Varying a nanobody against a ComF family protein

The target is a ComF family protein from Eubacteriales: MFLEVVREWLCPNKCIVCRSFIKENSEVGLCLHCEEALLERNLCPRCGKPYSVDSSVCSYCNEVPRGVTRILALFPYVDFYKESVLRWKYTGIRKYAKGYSVLMANLIQREHLDIDCLIPVPIARHRYFERGFNQAFDLAHEVSNDTSIPVLELLERAYDTKPQSACKKEERAKNIHKAIRVKEDTKQDLQIEGNVPINIALIDDIYTTGSTVAECIRALKQETSIQIQDIYVLTVCLAI

The starting binder is a nanobody: EVQLVESGGGLVQAGGSLRLSCVASGIDLGRNKMAWYRQPPGNERDWVATISQYSTGDADSVKGRFTVSRDNAKNTLYLQMNSLEPEDTATYYCWDKRNNIWGQGTLVTVSS

Predicted starting complex, target first:
């Protein structure tokens, strides 16, 4: 682990995905091959999962949480794409977030996504102490730098503000169900004229079953002072 | 030069219907988030309805009565207003969020 972090810092010209050597300094940190693979994939425009162009209907969209407009991921969560995200999680090297953010900014532009703010998915407190950073926030911050879309840390994990040892078993089950909530002191930072609904993008590193996204949406919909029209989910990887 | 021009306003009896149009020139409305606002006499401008590439939304005061739509071939945004009430009397404006551009407005008067 420590030796891998040091090695990664000492080899700055490797592709963040496949680790091939990049002869020139690259803003993206990707070799051309990995960048082209992203651009050529046939993905469902709603759920982001692969589908045959011969099929008129994506069979995976029934699994998308209610309230999600689109799920867009840079990569599938397999092979060297999965290894790339794991290296980022363990090393915290800024090159990864910068490279992913450029691809994500290009995706936002290519798909003409109208986004009013970027909302990072909150990280559990113990994972923050283990890693020393929040991947979703770092990614959202770099995407904000690339797009000028503001970041708002609107969400928090509920049990990070209430000790688990103070909860009964039944309350723990309920607290797990309400694991994510809107921060009271940050919801006023939404500077929206009138009652115009906003479009948001939830930013996270990996999309798996969608349960975390469903929790985020539930928390946002319970907040009646925030009107939301479109909800995008932007991740580095998507599990199939 | 980018312009939004509303039309279709006028005098209508309560319970009647009206369709407003907003024609864009100098830009392609395409996938832009667009909205209708209204300004009742002597009041501030209030949000009425929005349309994005994927969905529509409407204010509680007009829910079920007004429908926003667009025709990309005509580069036009529409507001279909049904079951009109005297409280709907206002100048109606269209707004293009991407460019932050407003039309000049069209007056709708609903008589009792």
């Amino acid at each position: 682990m420590f030796l891998e972090v040091v090695r990664e810092w000492l080899c700055p010209n490797k592709c963040i995905v496949c680790r091939s050597f990049i002869k020139e300094n690259s803003e993206v940190g990707l070799c051309l091959h990995c960048e082209e693979a992203l651009l050529e994939r046939n993905l469902c425009p709603r759920c982001g999962k692969p589908y045959s162009v011969d099929s008129s209907v994506c069979s995976y969209c029934n699994e998308v949480p209610r309230g999600v407009t689109r799920i867009l991921a840079l990569f599938p969560y397999v092979d060297f794409y999965k290894e790339s995200v794991l290296r980022w999680k363990y090393t915290g090297i800024r090159k990864y977030a910068k490279g992913y953010s450029v691809l994500m900014a290009n995706l936002i532009q290519r798909e003409h996504l109208d986004i009013d703010c970027l909302i990072p998915v909150p990280i559990a407190r113990h994972r923050y102490f283990e890693r020393g950073f929040n991947q979703a926030f770092d990614l959202a911050h770099e995407v904000s730098n690339d797009t000028s879309i503001p970041v708002l840390e609107l969400l928090e994990r509920a049990y990070d503000t209430k000790p688990q040892s103070a909860c009964k078993k039944e309350e723990r089950a309920k607290n797990i169900h309400k694991a994510i909530r809107v921060k009271e002191d940050t919801k006023q930072d939404l500077q929206i004229e009138g009652n115009v609904p906003i479009n948001i993008a939830l930013i996270d590193d990996i999309y798996t079953t969608g349960s975390t996204v469903a929790e985020c949406i539930r928390a946002l919909k319970q907040e009646t002072s925030i009107q939301i029209q479109d909800i995008y989910v932007l991740t580095v990887c998507l599990a199939i | 030069e980018v312009q939004l021009v509303e039309s279709g306003g006028g005098l209508v009896q309560a319970g009647g219907s009206l369709r407003l149009s907003c024609v864009a020139s100098g830009i392609d409305l395409g996938r832009n988030k667009m909205a209708w606002y209204r300004q009742p006499p002597g009041n501030e401008r209030d949000w009425v309805a929005t349309i994005s590439q994927y969905s529509t939304g409407d204010a509680d005061s007009v829910k079920g009565r007004f429908t926003v739509s667009r025709d990309n071939a005509k580069n036009t945004l529409y507001l279909q207003m049904n079951s009109l009430e005297p409280e709907d009397t206002a100048t109606y404006y269209c707004w293009d969020k991407r460019n932050n551009i407003w039309g000049q407005g069209t007056l709708v008067t609903v008589s009792s």

The site consists mostly of target loops: a stretch around H112 with acidic D114 and D116, a nonpolar patch at V196 and P197, and Q229, beside strand residues D230 and Y232. Numbering runs sequentially along each chain, without an antibody scheme. All structures and binding outcomes here are computed rather than measured.

The first variant is T50S, in the binder's CDR2, where threonine hydrogen bonds to target Q229. T50S may render the binder far more potent at binding the target than the starting design. Serine keeps that bond, and binder K33 gains one to target N199. Dropping the methyl group while keeping the hydroxyl perhaps lets the surfaces settle together. This variant becomes the running best.

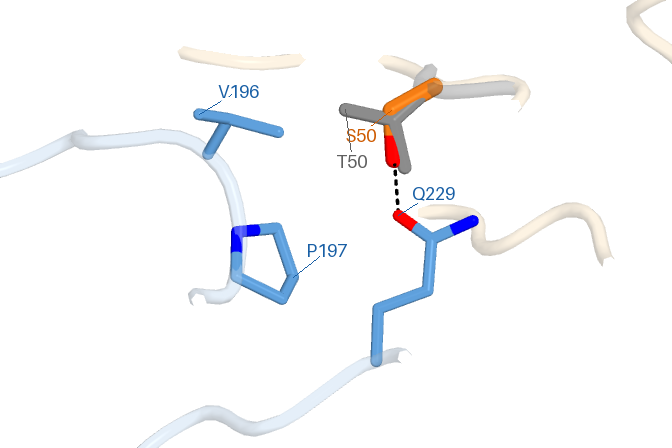
T50S with target V196, P197 and Q229; the old side chain is gray, the new one orange and target residues blue. Throughout, dashed lines are the polar contacts of just the one model drawn; some don't hold up in repeat predictions, and the text doesn't count them.

Q53H replaces a CDR2 glutamine that hydrogen bonds to the backbone of target E111 and H112. The variant is predicted to engage the target far less strongly than the running best. No reliable binding arrangement emerges, possibly because a stiff ring cannot reach where the flexible amide does. Q53 stays.

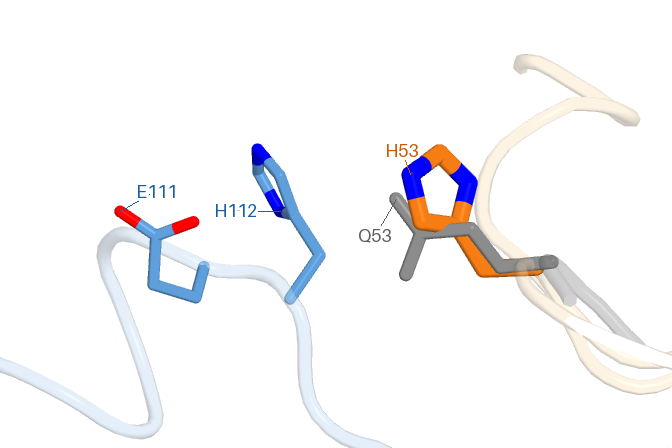
Q53H beside target E111 and H112.

S52G removes the CDR2 hydroxyl that hydrogen bonds to target D230. Following S52G, the modelled complex shows greatly impaired binding. The binder shifts, leaving glycine just grazing target D114. New contacts include a salt bridge from binder K33 to target D116, but the bonds from binder K33 and S50 to target N199 and Q229 disappear, and binder R31 stops resting on target H112. Serine seems to hold the loop in register, and is kept.

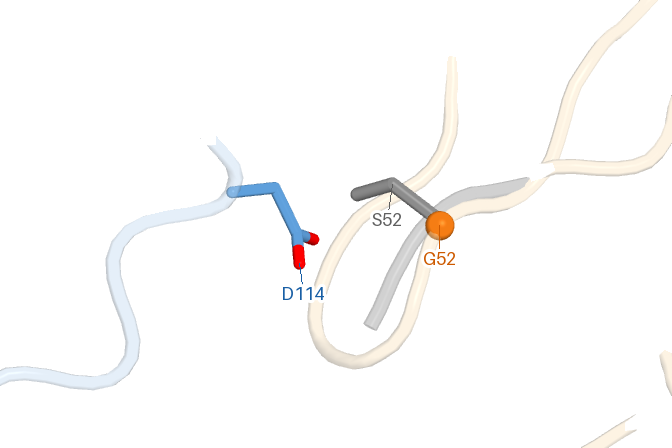
S52G near target D114, with the old binder laid onto the new pose.

In CDR1, K33R replaces the lysine that hydrogen bonds to target N199 and the backbone of P197. In predicted binding, it leaves the binder about on par with the running best. Arginine keeps the backbone bond and forms salt bridges with target D114 and D116, but only leans against N199, while binder K97 loses its packing against D114. Gains and losses may cancel, and K33 remains.

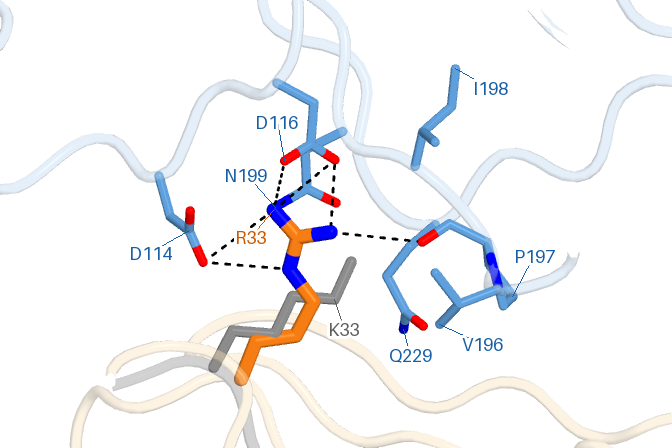
K33R among target D114, D116, P197 and N199.

S55W changes a CDR2 serine that hydrogen bonds to target Q229 and D230. Its computed effect on binding is strongly negative. The binder cannot be placed with confidence, plausibly because tryptophan both removes the hydroxyl and crowds a tight polar spot. The running best keeps S55.

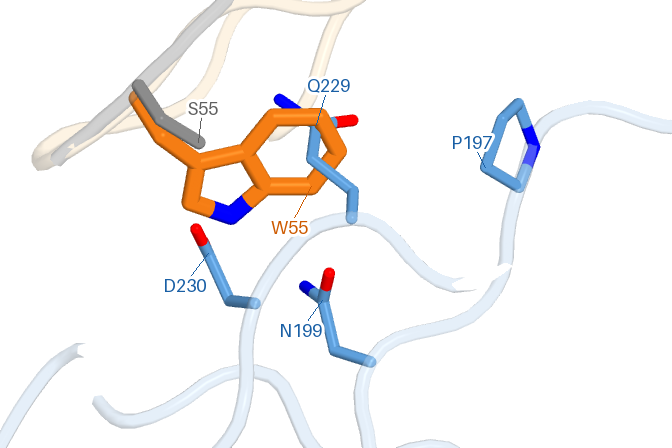
S55W laid onto the earlier design's pose, near target Q229 and D230.

Q53D returns to the binder glutamine that reaches the backbone of target E111 and H112. It may render the binder far less potent than the running best, and no dependable complex results. Aspartate is shorter, cannot donate hydrogen bonds and brings negative charge near E111. With histidine also faring badly, glutamine's combination of reach and amide seems to matter, and it stays.

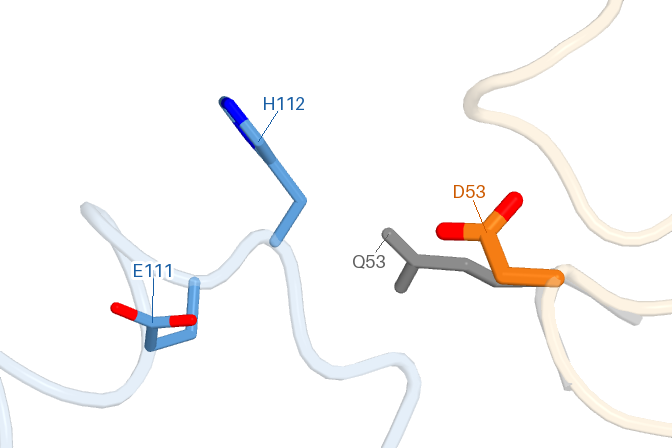
Q53D with target E111 and H112.

R31W exchanges a CDR1 arginine that rests against target H112. This variant is expected to engage the target less strongly than the running best. Tryptophan finds no lasting contact, perhaps because its bulky double ring fits poorly beside the histidine. R31 is retained.

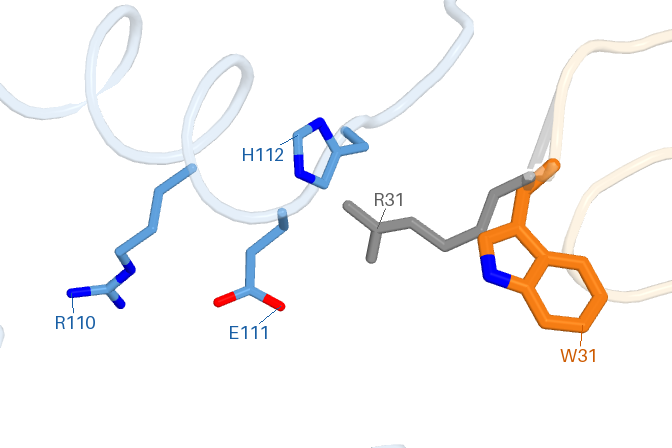
R31W near target R110, E111 and H112.

S50G strips away the serine introduced earlier, which hydrogen bonds to target Q229. Following S50G, predicted binding is severely impaired, with no trustworthy placement of the binder. Taken with the threonine result, this suggests the position needs a hydroxyl on the smallest possible side chain. S50 stays.

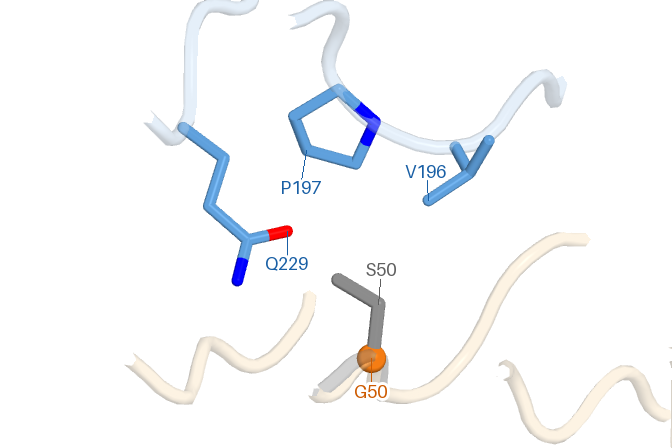
S50G laid onto the earlier design's pose, with target V196, P197 and Q229.

In CDR3, R98I replaces an arginine that only brushes target H112. In modelled binding, it makes the binder far inferior to the running best. No clear binding mode appears, and so marginal a contact does not explain the loss. R98 is kept.

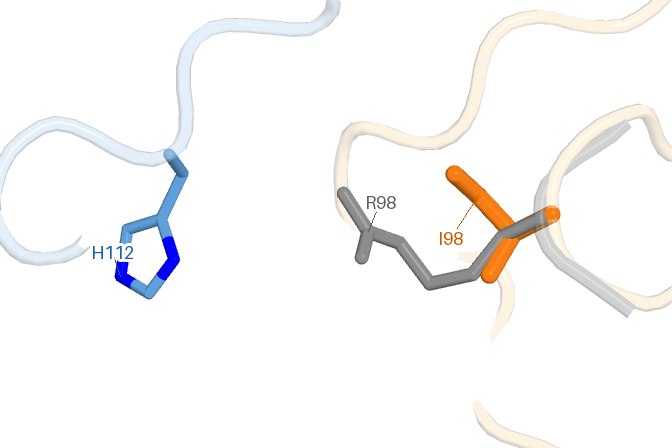
R98I near target H112.

K97H alters the neighbouring CDR3 lysine, which lies against target D114 and forms salt bridges with D114 and D116. The predicted effect on binding is strongly negative, and the binder's position becomes uncertain. Histidine is shorter and mostly uncharged, so it probably cannot bridge the acidic pair. K97 remains.

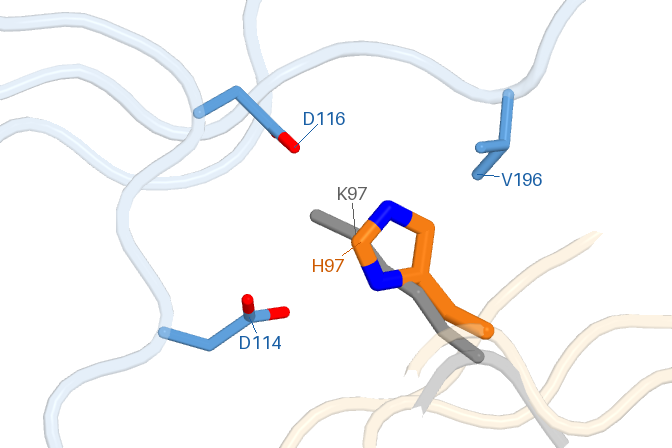
K97H laid onto the earlier design's pose, with target D114, D116 and V196.

Y54D replaces a CDR2 tyrosine that sits against target T69, R70 and Y232 and hydrogen bonds to R70. It may render the binder more potent than the running best. Aspartate still touches T69 and Y232 and now hydrogen bonds to Y232, though it sits near the like charge of target D230. The new bond may outweigh that repulsion, but the contacts do not fully explain the gain. Y54D is carried forward.

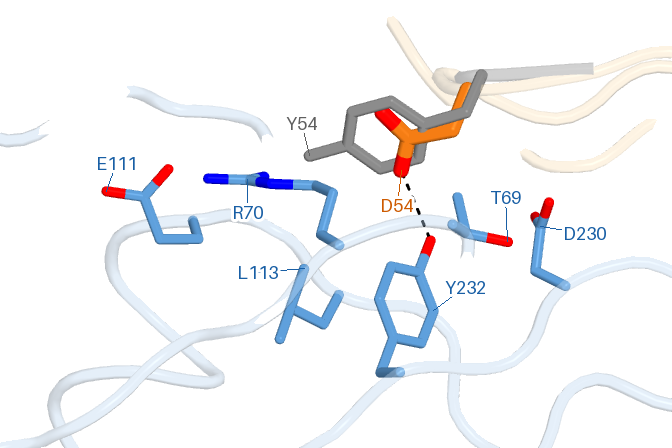
Y54D among target T69, R70, D230 and Y232.

G57M adds a side chain at a CDR2 glycine that scarcely meets target Q229. The variant is predicted to engage the target more strongly than the running best. Methionine lies across target P197 and Q229, likely filling vacant space with a flexible, nonpolar chain. G57M joins the running best.

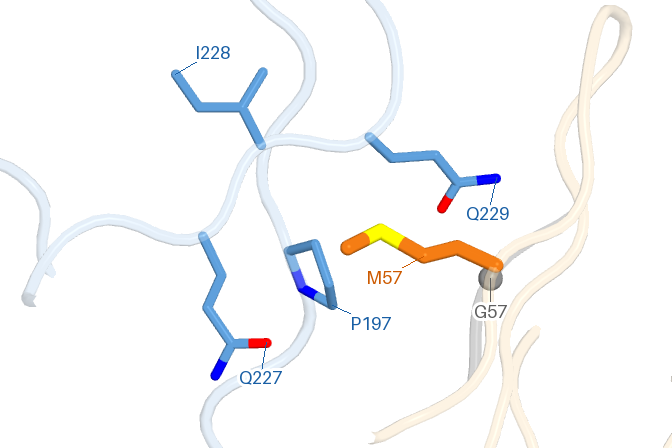
G57M beside target P197 and Q229.

R31Y revisits the binder arginine resting on target H112. Following R31Y, the modelled complex shows essentially unchanged binding. Tyrosine keeps the H112 contact, and binder K33 gains a hydrogen bond to target Q229. Set beside tryptophan, this suggests that maintaining the contact matters more than positive charge. R31 stays.

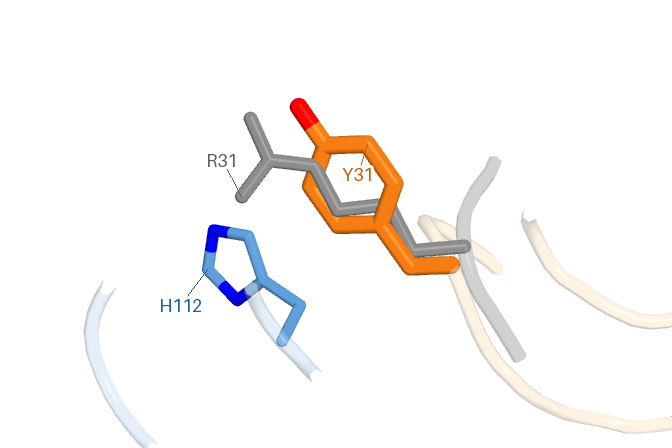
R31Y beside target H112.

K97D reverses the charge of the binder lysine paired with target D114 and D116. For binding, it presumably makes the binder far inferior to the running best. Aspartate sits near the like charge of D116, the binder shifts, and its K33 loses the bond to target N199. As with histidine, losing the salt bridges is the likely cause, here with repulsion added. K97 is retained.

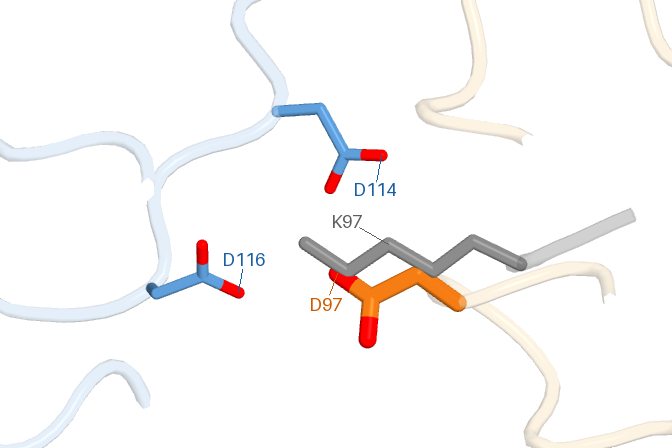
K97D with target D114 and D116.

The overall best design carries T50S+Y54D+G57M. Its interface is confidently modelled, and it is predicted to bind far better than the start. Its sequence is: EVQLVESGGGLVQAGGSLRLSCVASGIDLGRNKMAWYRQPPGNERDWVASISQDSTMDADSVKGRFTVSRDNAKNTLYLQMNSLEPEDTATYYCWDKRNNIWGQGTLVTVSS

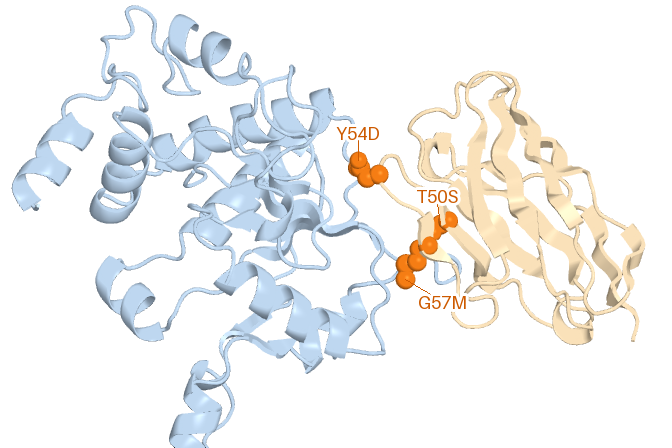
The final complex, with the target pale blue, the binder pale orange and the side chains of T50S+Y54D+G57M as orange spheres.

The predictions favor a binder whose CDR2 carries a close polar network: serines at 50, 52 and 55 for target Q229 and D230, and glutamine at 53 for the backbone of target E111 and H112. Around it, they prefer aspartate over tyrosine at 54 and methionine over glycine at 57. Binder 97 calls for a long, positive side chain facing target D114 and D116, and R98 is best kept, for unclear reasons. Binder 33 accepts lysine or arginine, and 31 arginine or tyrosine. Binder W47 and W95 cover the target's nonpolar patch, though neither is varied here. The predictions argue against glycine at binder 50 or 52, tryptophan at 31 or 55, and histidine or aspartate at 53 or 97.